# Fitting a helical minibinder to holo-[acyl-carrier-protein] synthase

A single tyrosine stands out at this site, sitting between a charged loop and a stretch of strands rich in valine, isoleucine and leucine. The target is holo-[acyl-carrier-protein] synthase from an unclassified Acidobacteriota bacterium, and the binder is a 64-residue helical protein. Every structure and binding effect here is computed, not measured.

Target sequence: MIPGVDIVSVMRIEKALSRFGEQFVSRILTPEEQSLYRNRKDSIQFLAGRFAAKEAIYKAAGIPNLTWQRVNVLPEGGKPVVRIDGHLRQNIQISISHEKEYAIALAICTISEKPEPDKSRREIL

Starting binder: RPSDFPRALARFAQLLLRAINEGNEELKREALEMYKRLFREGDDDERKVLKKIYIAAKNLARSQ

Predicted structure:
Amino acid sequence: MIPGVDIVSVMRIEKALSRFGEQFVSRILTPEEQSLYRNRKDSIQFLAGRFAAKEAIYKAAGIPNLTWQRVNVLPEGGKPVVRIDGHLRQNIQISISHEKEYAIALAICTISEKPEPDKSRREIL
Amino acid sequence: RPSDFPRALARFAQLLLRAINEGNEELKREALEMYKRLFREGDDDERKVLKKIYIAAKNLARSQ
């Protein structure tokens, strides 16, 4: 049970967005998160917050190869809710905030054993 | 304010979360001293971030 923290410069995110454009957004955000991203006045801060959140989750969860697209952070009841590979992760709680220069994410992960090993994969087809 | 202030903020956040999670008064005291130092050393934005870290850590502890 290790906390994960990440603090990211908004300027650094802004520079990456300027250099790579939509490709950078698509790399960090899942399609559902991109829906929240679009048409926001604070879109750069939103992107920075999700970047920091996924870094914090990676540090706290210890899941190998936890790539950006495997993690989904969407609001539910006013709180960010974490899904990994489509599965709700109630054992991961996060906080995301930002200021002018920085975005901050804190994550706490408790040890969790999934009730079903991988039955959810069988309905793909 | 060059240097590693974001790194110090992240270390503070980890220390504070650990202190709250463990109920450890010694770690809480260390976190308080670190908060005071970072507040004194930080600029306006860094102080706002520091305050938000403190609030966020308390809120996460409350939701457990």

The binder's helix 1 lies along the target's N-terminal strand, around Pro3 to Ile7. Helix 3 runs from the target's Glu99, Lys100 and Glu101, past that tyrosine, Tyr102, toward Leu106 and Ile108. All edits are in the binder, and each mutant is compared with the template, meaning the best design so far.

## The hydrophobic patch around Leu106

Leu17→Met is predicted to diminish binding. In helix 1, the leucine rests against target Pro3, Leu106 and Ile108, while the mutant has no reliable bound structure. A flexible methionine may fill this patch less firmly in the starting design, but there are no new contacts to check that against.

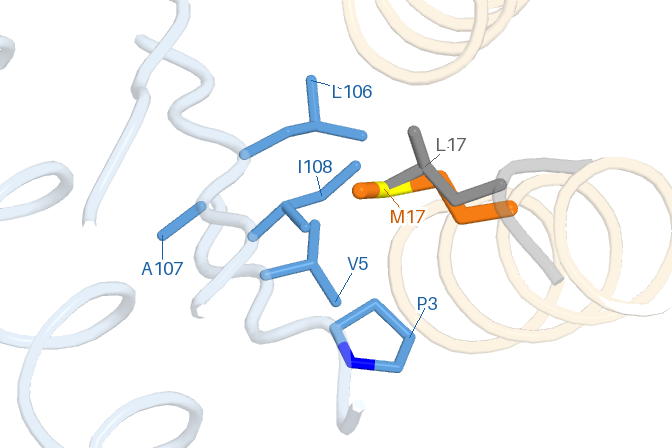
Leu17→Met near target Pro3, Leu106 and Ile108, with the old side chain gray, the new one orange and target residues blue. The close-ups each come from a single predicted structure, whose polar contacts are dashed; the text counts only contacts that most of the models share.

Pairing Leu17→Met with Gln64→Tyr is computed to be strongly unfavorable. The binder's terminal glutamine touches target Ile108, so both edits disturb the same patch, and again the placement is uncertain. The tyrosine seems to add to the damage, though it is never tested alone. The starting design remains the template.

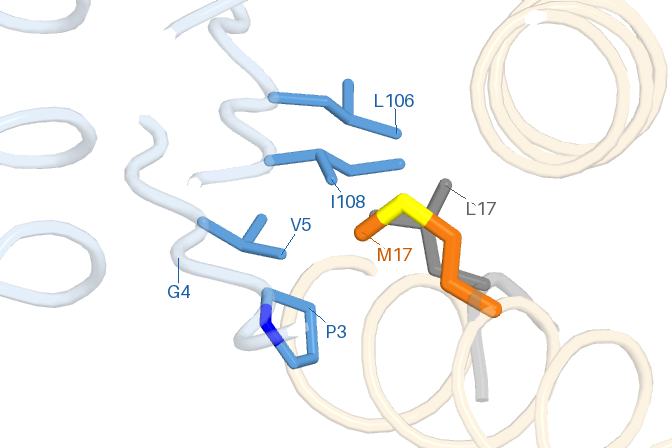
Leu17→Met beside target Pro3, Val5, Leu106 and Ile108.

## The charged loop and the N-terminal strand

For Asp45→Glu, the predicted effect is positive. This helix 3 aspartate lies against target Lys100 and Glu101, close to the latter's negative charge. Glutamate has the same charge problem, but it also reaches Glu99 and hydrogen bonds to the backbone of Lys100 and Glu101. The extra methylene may let it offset a repulsion that aspartate cannot. Glu45 joins the template.

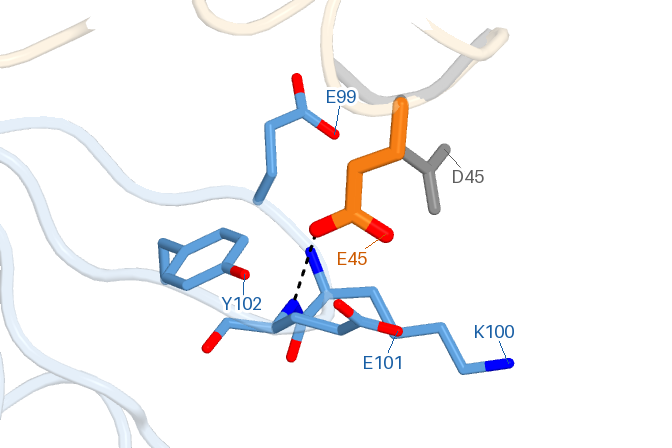
Asp45→Glu at target Glu99 to Tyr102, with the old binder laid onto the new pose.

Ala10→Ile together with Ala61→Val is predicted to boost binding. In helix 1, Ala10 reaches only target Ile7, whereas isoleucine covers Val5, Asp6 and Ile7. Position 61 in helix 3 has no lasting target contact either way. Fuller coverage of the strand is a plausible cause, but the edits are not separated, and both are carried forward.

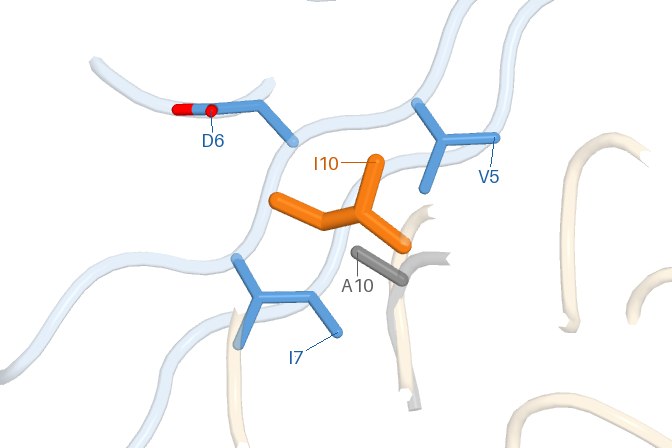
Ala10→Ile against target Val5, Asp6 and Ile7.

Ile10→Tyr is predicted to be highly deleterious. Tyrosine keeps the contact with target Val5 but gives up Asp6 and Ile7, and binder Leu17 slips off target Ile108. The ring is probably too bulky for the gap between helix and strand, so isoleucine stays.

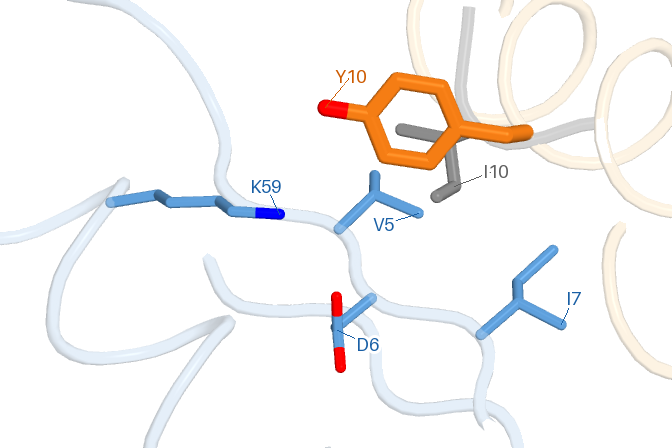
Ile10→Tyr near target Val5, Asp6, Ile7 and Lys59.

Asn21→Gly is computed to be favorable. This helix 1 asparagine leans on target Met1, which glycine only grazes, and binder Val49 also loses touch with target Tyr102. These lost contacts do not explain the gain, although the asparagine may crowd the target's N-terminus. The template takes Gly21.

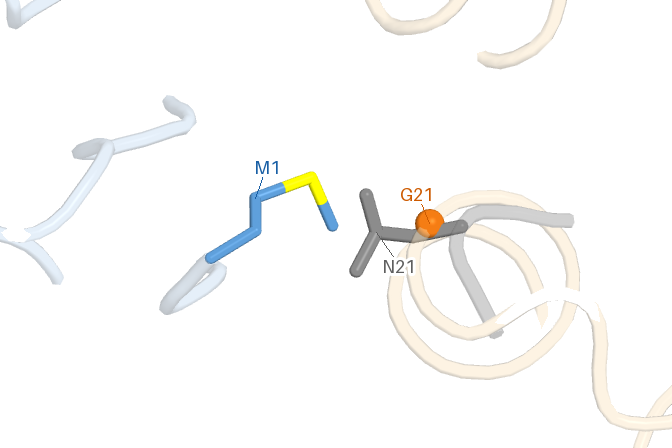
Asn21→Gly next to target Met1.

The pair Leu9→Val and Ala13→Gly is predicted to be beneficial. Valine preserves the contact with target Ile7, while glycine nearly lets go of target Val5. Binder Gln14 now reaches target Pro3 and hydrogen bonds to the Val5 backbone, and binder Phe5 replaces Pro6 against target Tyr102. Smaller side chains may let helix 1 settle closer to the strand, despite glycine's usual cost to helix stability. Both edits are kept.

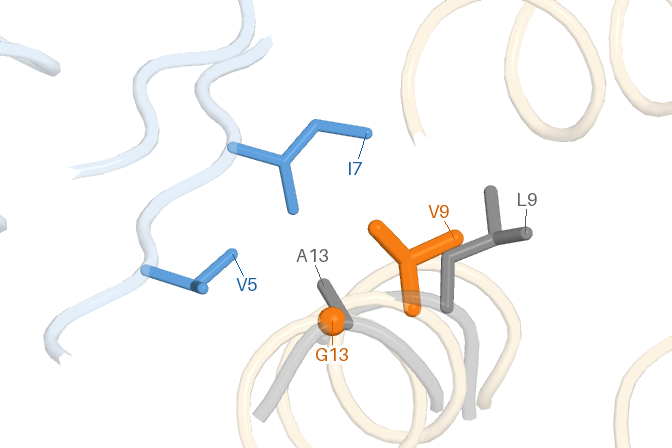
Leu9→Val and Ala13→Gly facing target Val5 and Ile7.

With Pro6→Met and Gly21→Ser, the predicted effect is neutral. Methionine lies against target Ile7 and Tyr102, which proline only brushes, and serine restores contact with target Met1. Helix 3 gains some packing too, but binder Phe5 leaves target Tyr102 and binder Gln14 leaves target Pro3. The gains and losses may cancel, and the template is unchanged.

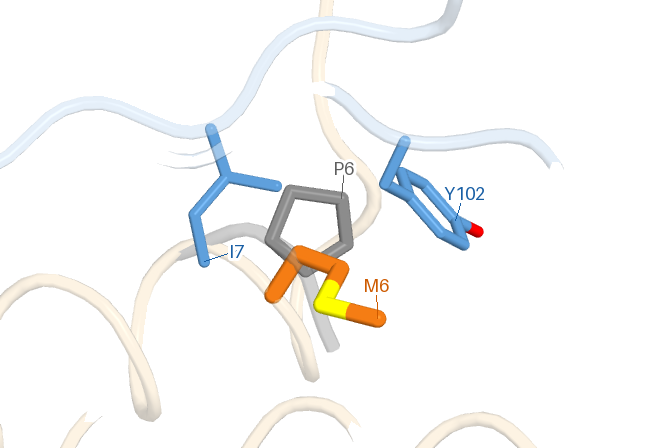
Pro6→Met beside target Ile7 and Tyr102.

## The two ends of the interface

Combining Arg1→Tyr, Leu17→Phe, Glu45→Leu and Leu60→Ala is predicted to be very harmful. Arg1 has no steady target contact, but the others do: Leu17 on the hydrophobic patch, Glu45 at the loop, and Leu60 across target Gln93, Ile94 and Leu106 to Ile108. The mutant has no dependable docked position. Enlarging one leucine while truncating its partner could spoil the shared patch, though no single edit can be blamed.

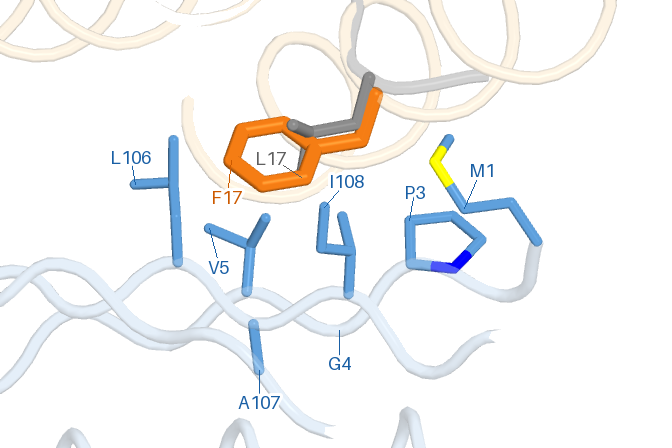
Leu17→Phe near target Pro3, Leu106 and Ile108, with the mutant laid onto the earlier design's pose.

Glu45→Ser is predicted to be harmless. Serine barely reaches target Glu99 and Glu101, giving up the backbone hydrogen bonds but also the repulsion between like charges. That looks like an even trade, and it suggests the hydrogen bonds are dispensable. Glu45 stays.

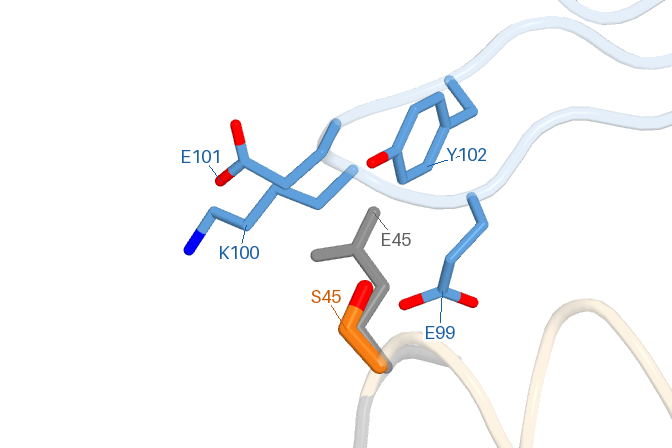
Glu45→Ser at target Glu99, Lys100, Glu101 and Tyr102.

Pro2→Glu is computed to be neutral. Neither residue in the binder's N-terminal loop holds on to the target, which probably explains the indifference. Far away, binder Leu60 trades target Ala107 and Ile108 for Ser95. The edit is not kept.

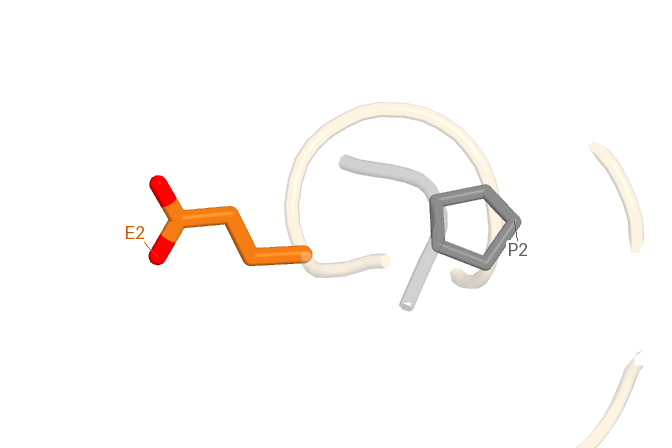
Pro2→Glu, with the old binder laid onto the new pose and no target residue close enough to draw.

For Arg1→Asp, Pro6→Ile, Ile10→Ala and Gln14→Val together, the predicted effect is negligible. Asp1 skims target Arg12, and Ile6 settles on target Ile7 and Tyr102. Ala10 retains only Ile7, and Val14 only Val5, without the backbone hydrogen bond. New packing from position 6 and helix 3 may compensate, so the large side chain at position 10 is not essential in this setting. The template stands.

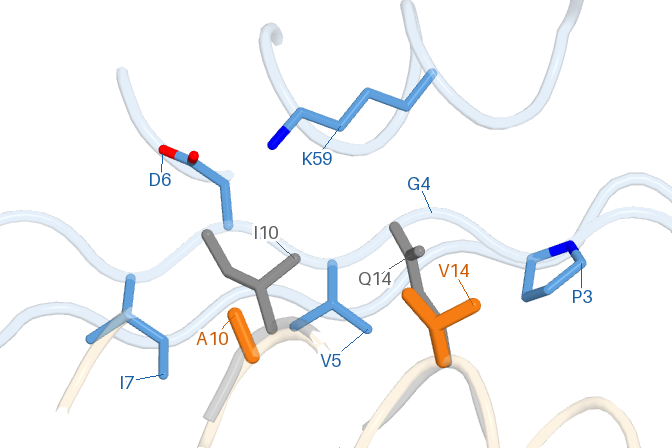
Gln14→Val and Ile10→Ala along target Pro3 to Ile7.

## Glu99 and the central strands

Lys48→Arg is predicted to be neutral. This helix 3 lysine already lies against target Glu99, and arginine adds a salt bridge to it, while binder Gln14 loses target Pro3. Binder Lys52 already pairs with that glutamate, so another exposed ion pair may be worth little. The edit is set aside.

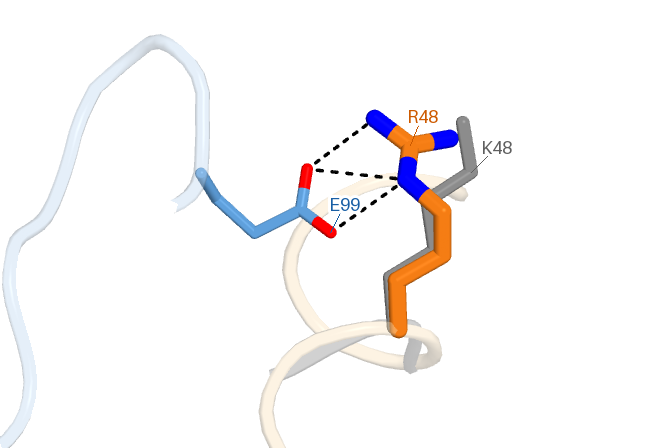
Lys48→Arg next to target Glu99.

The combination of Pro6→Met, Leu17→Met, Lys48→Arg and Ile53→Val is predicted to be helpful. Met6 covers target Ile7 and Tyr102, Met17 holds Pro3 and Leu106 but not Ile108, and Arg48 bridges to Glu99. In helix 3, Val53 eases off target Ile104 and Leu106, while binder Glu45 and Val49 gain target Tyr102 and binder Lys52 gains target Ile104.

Three of these edits have appeared before without a gain, and Leu17→Met was unfavorable in the starting design, so context evidently matters. The smaller Val53 may let the helices reseat, but it is not tested alone. All four edits enter the template.

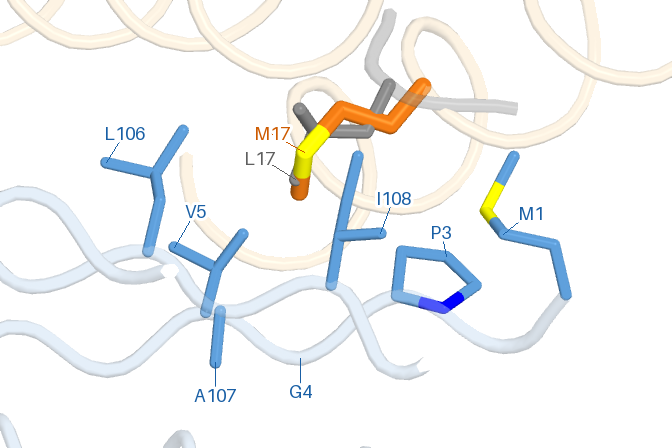
Leu17→Met among target Pro3, Val5, Leu106 and Ile108.

Met17→Arg is predicted to diminish binding sharply. Methionine sits on target Pro3 and Leu106, whereas the arginine mutant cannot be placed with confidence. Burying a charge against these nonpolar residues is the likely problem, and Met17 stays.

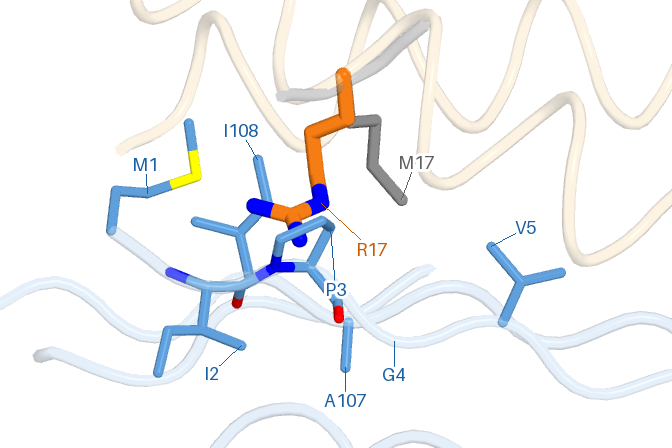
Met17→Arg near target Pro3, Val5 and Ile108, with the mutant laid onto the earlier design's pose.

## The loop beside Tyr102 and the outer positions

The predicted effect of Glu45→Ile is neutral. Glutamate hydrogen bonds to the target's loop backbone while sitting near the acidic Glu99 and Glu101. Isoleucine drops both features and rests on target Lys100 and Tyr102. As with serine, shedding the charge seems to pay for the lost bonds, and the template keeps glutamate.

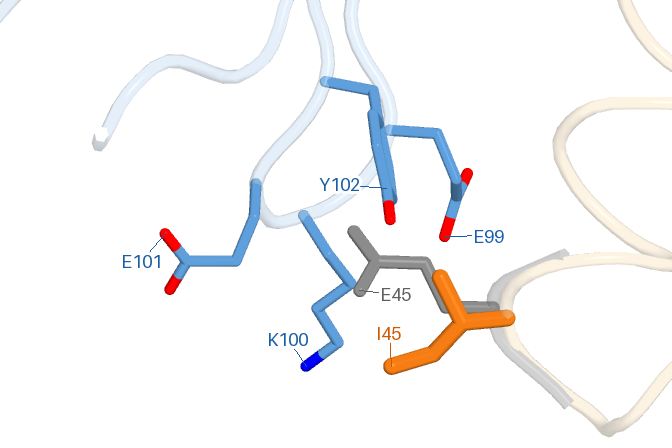
Glu45→Ile beside target Glu99, Lys100, Glu101 and Tyr102.

Gln14→Val with Glu45→Val is predicted to be harmless. Val14 keeps target Val5 but loses Gly4 and the backbone hydrogen bond, and Val45 touches target Lys100 and Tyr102 just as isoleucine does. Binder Arg18 picks up target Pro3, while binder Gln64 leaves target Thr110. Modest nonpolar contact appears able to stand in for the polar interactions, but neither edit is adopted.

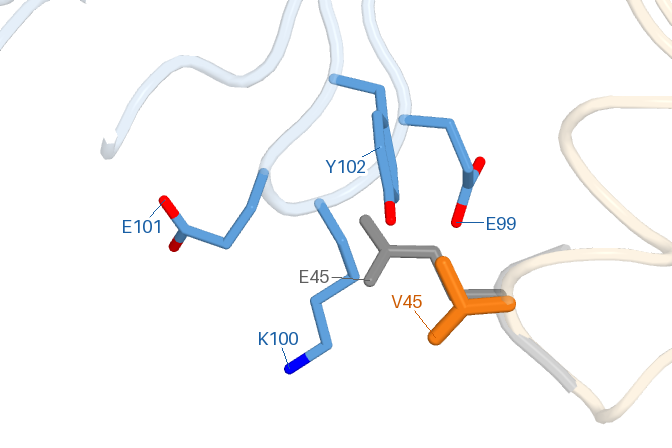
Glu45→Val at the target segment from Glu99 to Tyr102.

Arg48→Lys plus Ala57→Gly is computed to be neither favorable nor unfavorable. Lysine stays against target Glu99 without the salt bridge, and position 57 in helix 3 hardly reaches target Leu106 in either form. Binder Glu45 loosens its hold on the loop, while binder Gln14 regains target Pro3. This again suggests that the salt bridge from position 48 is optional. The template is retained.

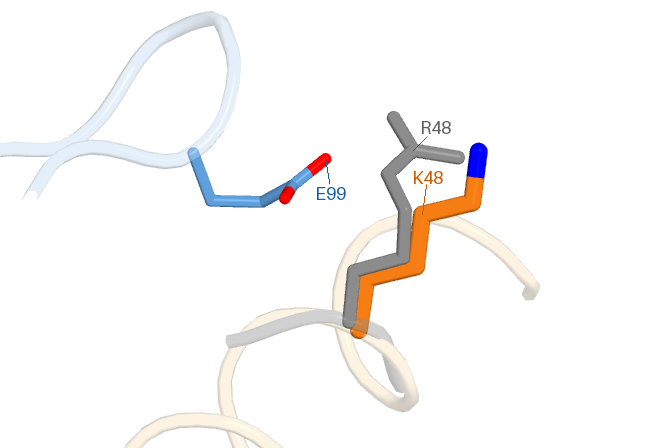
Arg48→Lys facing target Glu99.

Taken together, Arg1→Ser, Gln14→Val, Lys28→Leu and Met34→Ile are predicted to be neutral. Position 1 only grazes target Arg12 before and after, and positions 28 and 34 in helix 2 make no lasting target contact. Val14 again gives up the hydrogen bond to target Val5 as binder Arg18 moves onto target Pro3, perhaps compensating. None of these edits is carried forward.

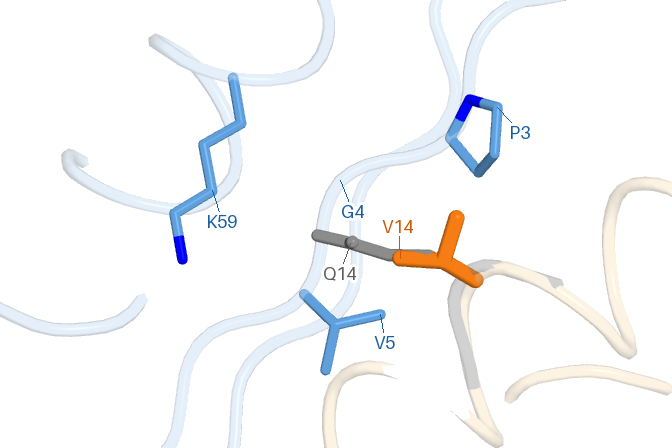
Gln14→Val near target Pro3, Gly4, Val5 and Lys59.

## The whole interface

The best design is the template formed by adding Pro6→Met, Leu17→Met, Lys48→Arg and Ile53→Val. It also carries Leu9→Val, Ala10→Ile, Ala13→Gly, Asn21→Gly, Asp45→Glu and Ala61→Val. It is predicted to bind far better than the starting design, with a confidently modelled interface.

Final binder: RPSDFMRAVIRFGQLLMRAIGEGNEELKREALEMYKRLFREGDDEERRVLKKVYIAAKNLVRSQ

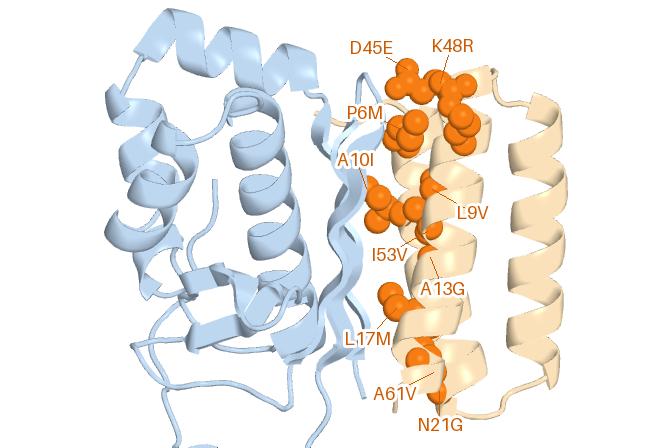
The final complex, with the target pale blue, the binder pale orange and the side chains that differ from the start as orange spheres.

Along the target's N-terminal strand, the predictions favor a close-fitting, mostly aliphatic helix face. Binder Met6, Val9 and Ile10 gather around target Ile7, with Met6 also reaching Tyr102. Small residues suit positions 13 and 21, although position 13 was only changed alongside position 9. Position 14 accepts glutamine or valine.

At the patch around target Leu106, the favored designs keep leucine at binder position 60 and leucine or methionine at 17, with methionine succeeding only in the later combination. On helix 3, Val49 covers target Tyr102 and Ile104, Lys52 pairs with target Glu99 and the His98 backbone, and Ser63 and Gln64 hydrogen bond to target Gln93. Positions 49, 52 and 63 were never varied, so their importance rests on the modelled contacts alone.

The charged loop is more forgiving. Position 48 takes lysine or arginine, and position 45 favors glutamate over aspartate, with serine, isoleucine or valine doing about as well as glutamate. The predictions argue most strongly against crowding or charging the nonpolar surface: avoid tyrosine at position 10 and arginine at 17, and be wary of aromatic rings at 17 or 64 and of truncating Leu60, each seen only in strongly unfavorable combinations.